# Editing a nanobody against an Arsenophonus calcium-binding protein

Target, a calcium-binding protein from Arsenophonus: MSETGKIIIVGDGNDIITAKNGDNMVVDGNGNDIISFGDGNDIIISTQGNNIIDAGKGNNVLAINHGTGDINVLLNEGNNKIFIQGLGGSAVFDYPDNDLVISSRNNNNKITIYD

Starting nanobody, numbered sequentially along the chain: EVQLVESGGGLVQPGGSLRLSCAASGVTFSDNAMGWFRQAPGKGREFVATHFIYKGRRRTNYADSVKGRFTISRDNAGNSVYLQMNSLRAEDTAVYYCLFLTFGGDPGRYPEHYWGQGTQVTVSS

Structure prediction before any mutation:
Amino acid sequence: MSETGKIIIVGDGNDIITAKNGDNMVVDGNGNDIISFGDGNDIIISTQGNNIIDAGKGNNVLAINHGTGDINVLLNEGNNKIFIQGLGGSAVFDYPDNDLVISSRNNNNKITIYD
Amino acid sequence: EVQLVESGGGLVQPGGSLRLSCAASGVTFSDNAMGWFRQAPGKGREFVATHFIYKGRRRTNYADSVKGRFTISRDNAGNSVYLQMNSLRAEDTAVYYCLFLTFGGDPGRYPEHYWGQGTQVTVSS
Repeated sequence: MSETGKIIIVGDGNDIITAKNGDNMVVDGNGNDIISFGDGNDIIISTQGNNIIDAGKGNNVLAINHGTGDINVLLNEGNNKIFIQGLGGSAVFDYPDNDLVISSRNNNNKITIYD
Repeated sequence: EVQLVESGGGLVQPGGSLRLSCAASGVTFSDNAMGWFRQAPGKGREFVATHFIYKGRRRTNYADSVKGRFTISRDNAGNSVYLQMNSLRAEDTAVYYCLFLTFGGDPGRYPEHYWGQGTQVTVSS
């Protein structure tokens, strides 16, 4: 692992990615992945599958595809922007325990954003 | 140093059950994920299930291939994770590896992950 920023492109498969502080970019393929970053301004592009995404502290940008699994987004201090694709025109929102749960009428898989 | 000790593997007939255990020591992190991945001969390591703790929430995720058959759980202290495997099939045959992963956000710490040495599960008639 490096303390400097990295561009990490992972293919399909089940990947575990941990990184130290720094401004990192991850492009995550299909599959069931766990991504956890330290402090820094990170960019995370996550495709389909069951994923846990911990962006860490800092101002992070997350691009998430709603699809074949549940996605859990762990947010911390900082300004975070989350872009979600694949919901179609039928998005469903729920707010249990101050968390945001997003799904669609055509797809019960959930994107949960933890506060 | 985090150390993971796995147990509970073995030989079982199709339709049978096994319970895997993984105990973590040396842990001082409040927010983490533990879970199970498996590797069959000649294949890559495959996700099975996770249990994560984040700001007091405890949540589980499962691979589609095991939903309804496997249940992941964690002890109250959070240092051990368990996998109850029911209705086992030949395709569940693999070495099962325990994962421990720390999340970022703790002061002075950065994310790390650790693997156990693996425990063999064999489902054969």

The structures and binding effects described here are all computed predictions, not measurements.

## Design 1: Y54->R + R57->H + R59->H + Y110->I

Y54->R + R57->H + R59->H + Y110->I is expected to be a much weaker binder than the starting nanobody, which remains the current lead. In the lead's CDR2 loop, Y54, R57 and R59 all rest against target Y114, and R57 forms a salt bridge with target D99. In CDR3, Y110 lies against target K20. The variant cannot be placed reliably on the target. Histidine, shorter than arginine and mostly neutral, may fail to keep the salt bridge, but any of the edits could contribute.

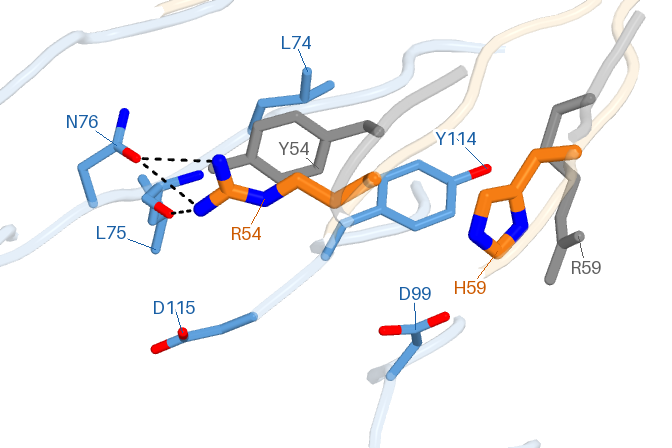
Binder Y54->R + R59->H near target L74, D99 and Y114, with old side chains gray, new ones orange and target residues blue. Only one of the repeated predictions is pictured each time, with dashes for its possible hydrogen bonds; a bond that most other predictions lack is treated as absent in the text.

## Design 2: A33->L + K55->R + G105->S + E112->G

With A33->L + K55->R + G105->S + E112->G, predicted affinity is about unchanged, and the edits are not kept. Binder L33 gains a hydrophobic contact with target I34, while R55 retains lysine's hydrogen bond to the target L75 backbone and also reaches target D115. Binder positions 105 and 112 still only graze the surface. Binder F103 loses contact with target I52, which may offset the gains.

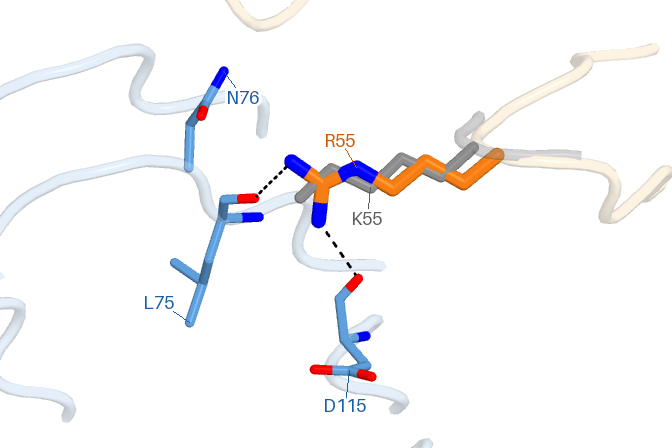
Binder K55->R beside target L75, N76 and D115.

## Design 3: L101->W

L101->W is expected to hurt, so leucine stays. This CDR3 residue sits against target T18 and I34, both on strands. The new contacts are uncertain, but tryptophan's rigid double ring may be too bulky for the space.

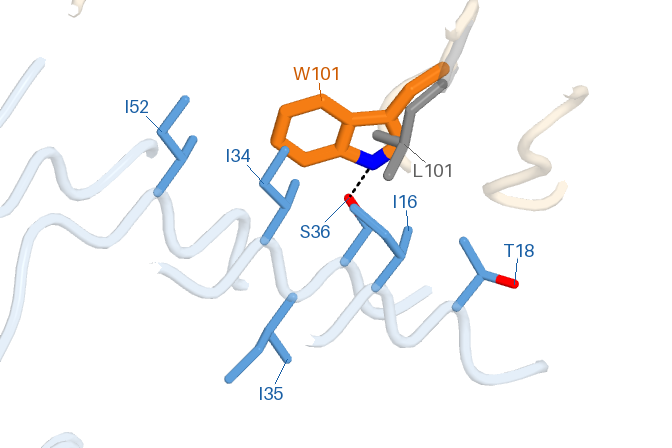
Binder L101->W among target I16, T18, I34 and S36.

## Design 4: K55->V

The predicted effect of K55->V is negative, and the current lead stands. In CDR2, K55 hydrogen-bonds to the backbone of target L75. No dependable complex emerges for valine, whose short, branched side chain may lack the reach and polar tip that lysine and arginine share.

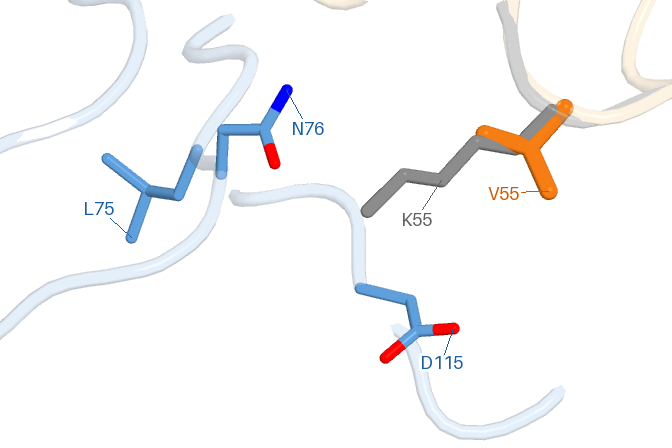
Binder K55->V near target L75, N76 and D115.

## Design 5: F52->N + G105->L

For F52->N + G105->L, predicted affinity falls sharply, and the pair is dropped. In CDR2, F52 covers target I52, N72, L74 and Y114, whereas G105 in CDR3 only brushes target K57 and N76. The variant's placement is unresolved. A small polar asparagine probably suits that largely hydrophobic patch poorly, although replacing glycine could also strain CDR3.

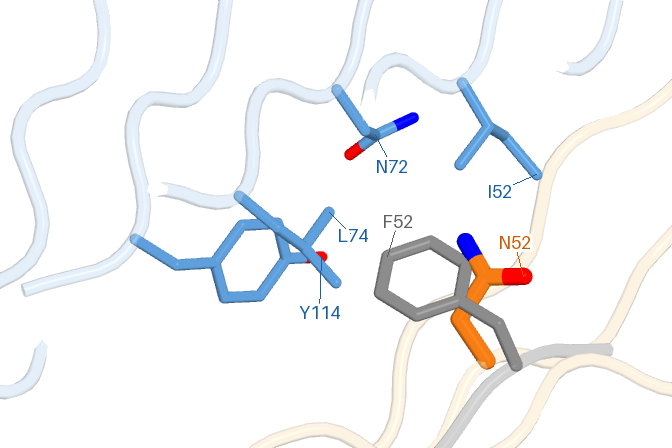
Binder F52->N with target I52, N72, L74 and Y114.

## Design 6: L101->V + E112->P

L101->V + E112->P is expected to hurt greatly and is not retained. Binder L101 contacts target T18 and I34, while binder E112 only skims that threonine. Without a trustworthy model of the variant, two explanations remain open: valine may fall short of leucine's contacts, or proline may distort the CDR3 backbone.

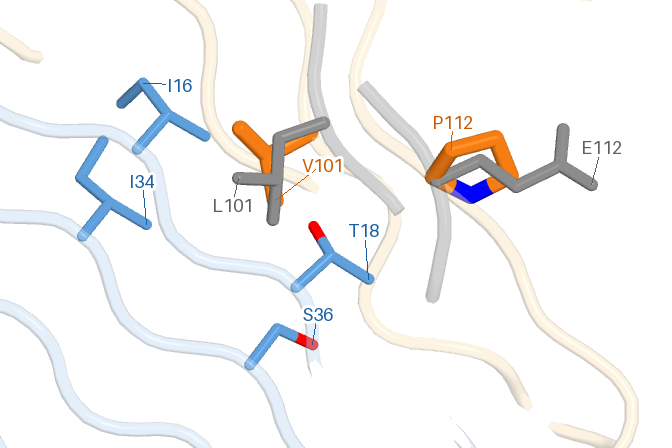
Binder L101->V + E112->P near target T18, I34 and S36.

## Design 7: Y110->E

With Y110->E, predicted affinity rises, and this design becomes the current lead. Tyrosine at this CDR3 position simply leans on target K20. Glutamate keeps that contact, forms a salt bridge with the lysine and hydrogen-bonds to the backbone of target N21. The gain plausibly comes from giving a positively charged target loop a complementary partner.

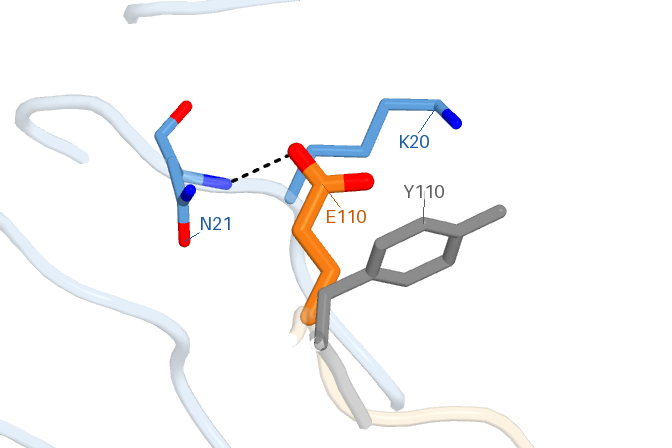
Binder Y110->E beside target K20 and N21.

## Design 8: F52->L + E110->D

F52->L + E110->D is expected to be a far weaker binder, so the current lead is unchanged. Both edits look conservative, yet the variant has no reliable binding arrangement. Leucine lacks the flat ring that binder F52 lays over target I52, L74 and Y114. Aspartate keeps the charge of binder E110 but is one carbon shorter, and may not reach target K20 and N21. Either edit could be responsible.

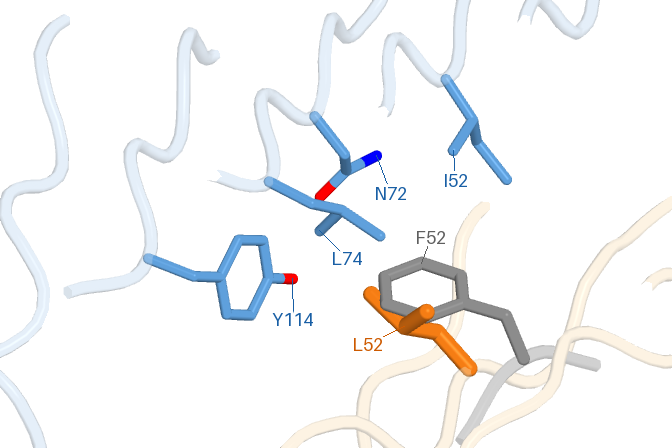
Binder F52->L among target I52, N72, L74 and Y114.

## Design 9: F52->V + R59->K + G108->N + P111->K

The predicted effect of F52->V + R59->K + G108->N + P111->K is strongly negative, and none is kept. In the current lead, F52 covers the patch around target L74, R59 pairs with target D99, and P111 nestles against target T18, S36, F37 and G38. Binder G108 has no consistent partner. The new contacts are unknown, but shrinking the aromatic residue and replacing compact proline with a long, charged lysine are both plausible costs.

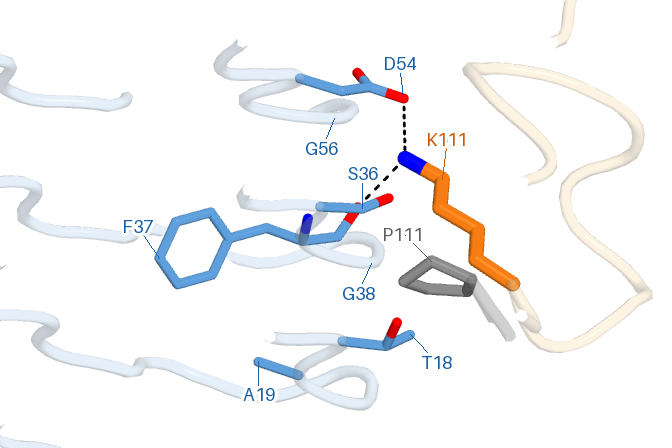
Binder P111->K near target T18, S36, F37 and G38.

## Design 10: Y54->R + L99->A

With Y54->R + L99->A, predicted affinity falls, and the edits are set aside. Binder R54 keeps tyrosine's contacts with target L74 and L75 and adds a hydrogen bond to target N76, but no longer meets target Y114. In CDR3, A99 scarcely reaches target I16, which leucine covers. Nearby, binder F52, K55 and R57 lose contacts with target L74, L75 and Y114, respectively. These losses appear to outweigh a new salt bridge from binder K67 to target D70 and extra packing by binder L101.

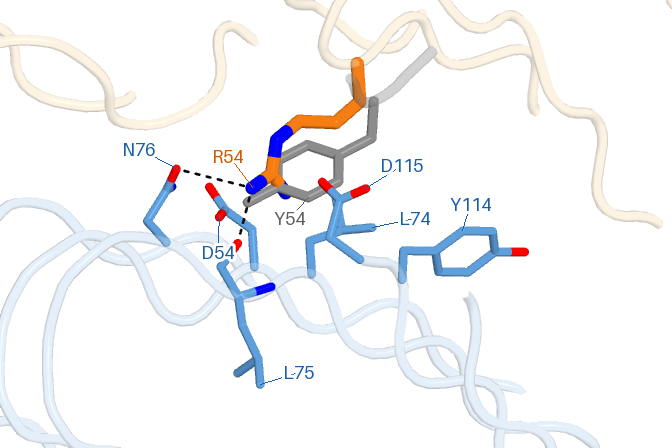
Binder Y54->R with target L74, L75, N76 and Y114.

## Design 11: L99->Y + G108->K

L99->Y + G108->K is expected to make little difference, and the current lead stays. Binder Y99 preserves leucine's contact with target I16 and extends to target I34, but binder L101 loses its own contact there, suggesting that packing is merely redistributed. Binder K108 finds no steady partner, and a salt bridge between binder K67 and target D70 brings no evident net benefit.

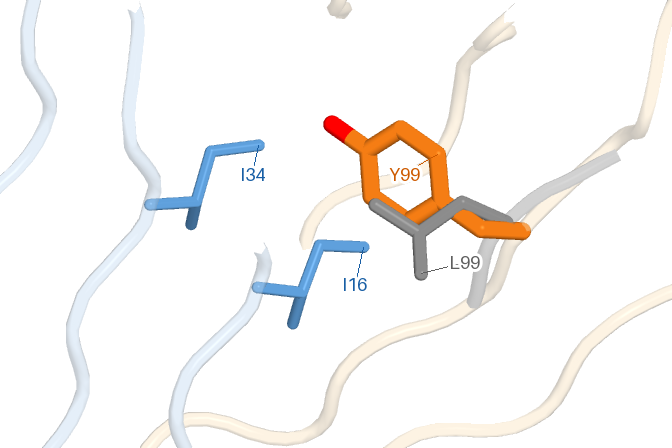
Binder L99->Y beside target I16 and I34.

## Design 12: F103->V

F103->V is expected to be a much weaker binder and is discarded. In CDR3, F103 spans target I52, D54 and L74, sharing a hydrophobic patch with binder F52. Although the variant cannot be positioned with confidence, this single edit ties the loss to position 103. Valine is also hydrophobic, so the ring's size and shape probably matter.

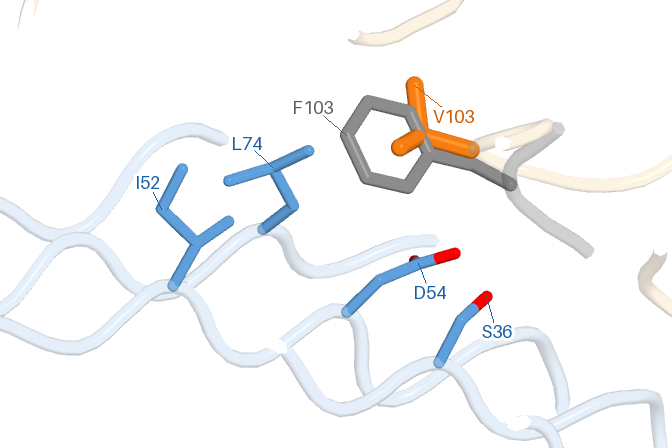
Binder F103->V near target I52, D54 and L74.

## Design 13: Y54->R + L101->I + F103->D + H113->F

For Y54->R + L101->I + F103->D + H113->F, predicted affinity falls steeply, leaving the current lead in place. No credible complex is obtained. Charged residues replace the binder rings at 54 and 103, both of which contact target L74. Phenylalanine at 113 lacks histidine's means of hydrogen-bonding to target T18, and isoleucine at 101 alters the shape facing target I34. Design 12 makes the loss of binder F103 a likely contributor.

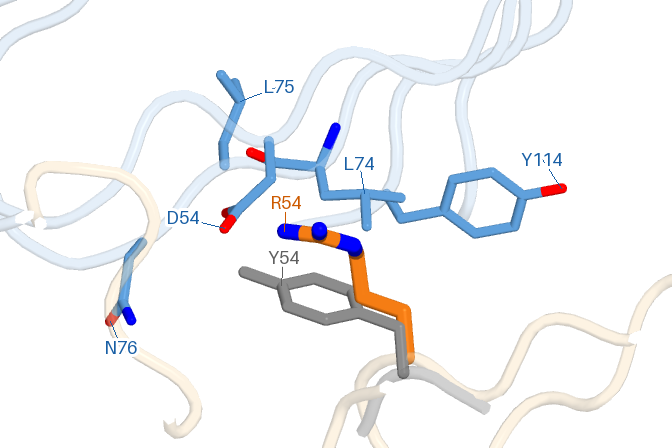
Binder Y54->R near target L74, L75, N76 and Y114, with the variant laid onto the earlier design's pose.

## Design 14: L101->N + G108->S

The predicted effect of L101->N + G108->S is positive, and both edits join E110 in the current lead. Binder N101 gives up leucine's contact with target T18, stays against target I34 and gains a hydrogen bond to target S36. Asparagine is close to leucine in shape, and its amide may suit this partly polar site. Binder S108, like the glycine before it, makes no lasting contact, but it could influence the loop, so neither edit earns sole credit.

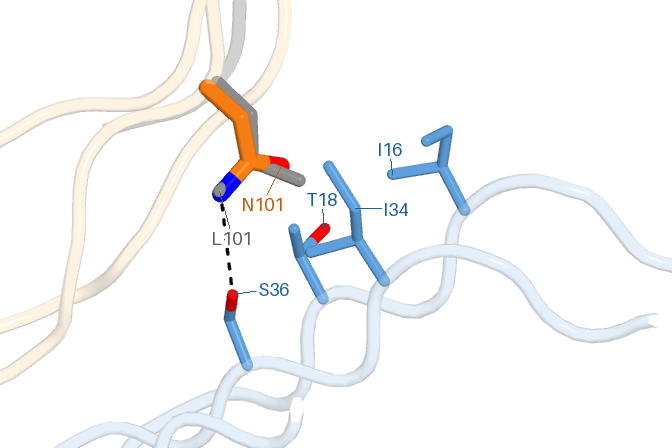
Binder L101->N among target T18, I34 and S36.

## Design 15: Y54->F + T102->R + D106->G + P107->G

Y54->F + T102->R + D106->G + P107->G is expected to help, and all four edits are carried forward. Binder F54 keeps its ring against target L74 and Y114, trading tyrosine's hydrogen bond to target L75 for packing against that residue. In CDR3, G107 gains a backbone hydrogen bond to target N21, while R102 remains marginal near target S36 and G106 has no steady contact. The glycines may let the loop settle closer, but their effect cannot be separated from the other edits.

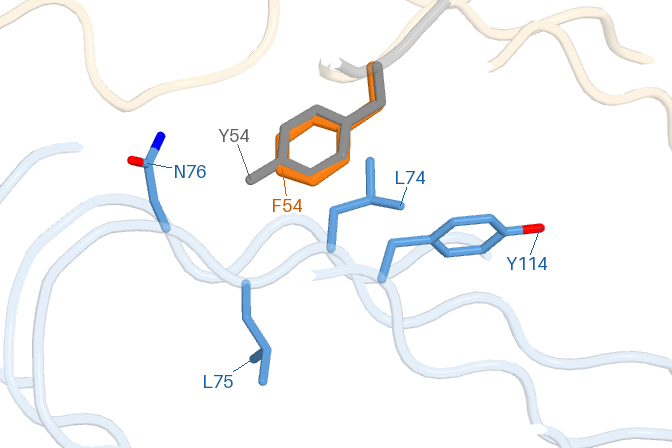
Binder Y54->F beside target L74, L75 and Y114.

## Design 16: R59->Y + R102->G + F103->Q + G104->R

R59->Y + R102->G + F103->Q + G104->R is expected to hurt severely and is not adopted. The variant's contacts cannot be established. Tyrosine cannot reproduce the salt bridge from binder R59 to target D99, and glutamine removes the binder ring covering target I52 and L74. Arginine may also crowd the spot where the backbone of binder G104 bonds to target D54. Binder R102 has little direct contact to lose.

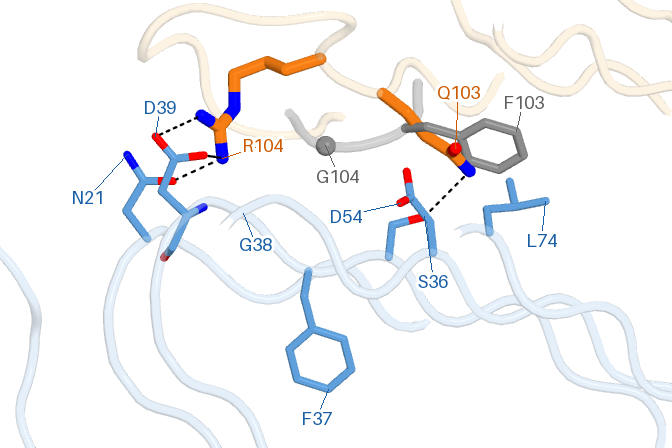
Binder F103->Q + G104->R near target S36, G38, D54 and L74.

## Design 17: H113->K

With H113->K, predicted affinity falls, so histidine is retained in CDR3. Lysine still lies against target I16 and T18, but hydrogen-bonds to the I16 backbone in place of T18. The bond between binder G107 and target N21 also disappears, suggesting that histidine helps position the wider loop.

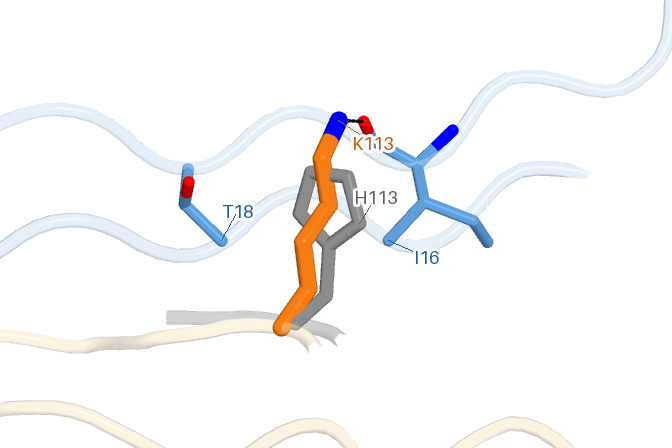
Binder H113->K beside target I16 and T18.

## The combined edits and what the target favors

The best design overall is design 15, carrying Y54->F + L101->N + T102->R + D106->G + P107->G + G108->S + Y110->E. It is expected to be a far stronger binder than the start, though its interface is modelled with only moderate confidence.

Its sequence: EVQLVESGGGLVQPGGSLRLSCAASGVTFSDNAMGWFRQAPGKGREFVATHFIFKGRRRTNYADSVKGRFTISRDNAGNSVYLQMNSLRAEDTAVYYCLFNRFGGGGSREPEHYWGQGTQVTVSS

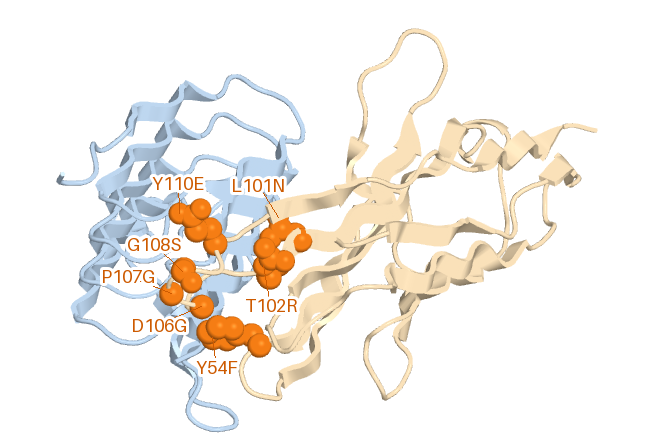
The whole final complex, with the target pale blue, the binder pale orange and side chains that differ from the start as orange spheres.

The predictions favor aromatic rings at binder positions 52, 54 and 103, together covering target I52, L74 and Y114. Every design that gives up one of these rings is expected to be weaker, although only position 103 is tested alone. Around this patch, they favor a long basic residue at binder 55, arginines at 57 and 59 facing target D99, and glutamate at 110 facing target K20 and N21.

Along target I16, T18, I34 and S36, the preferred binder presents leucine at 99, asparagine at 101, proline at 111 and histidine at 113, with its framework residues F37 and W115 also covering target I16. Binder glycines 104, 105 and 107 supply backbone hydrogen bonds. The single edits argue against tryptophan at 101, valine at 55 or 103, and lysine at 113. Overall, the predictions favor keeping the aromatic cluster intact while matching the polar groups around it with partners of suitable length and charge.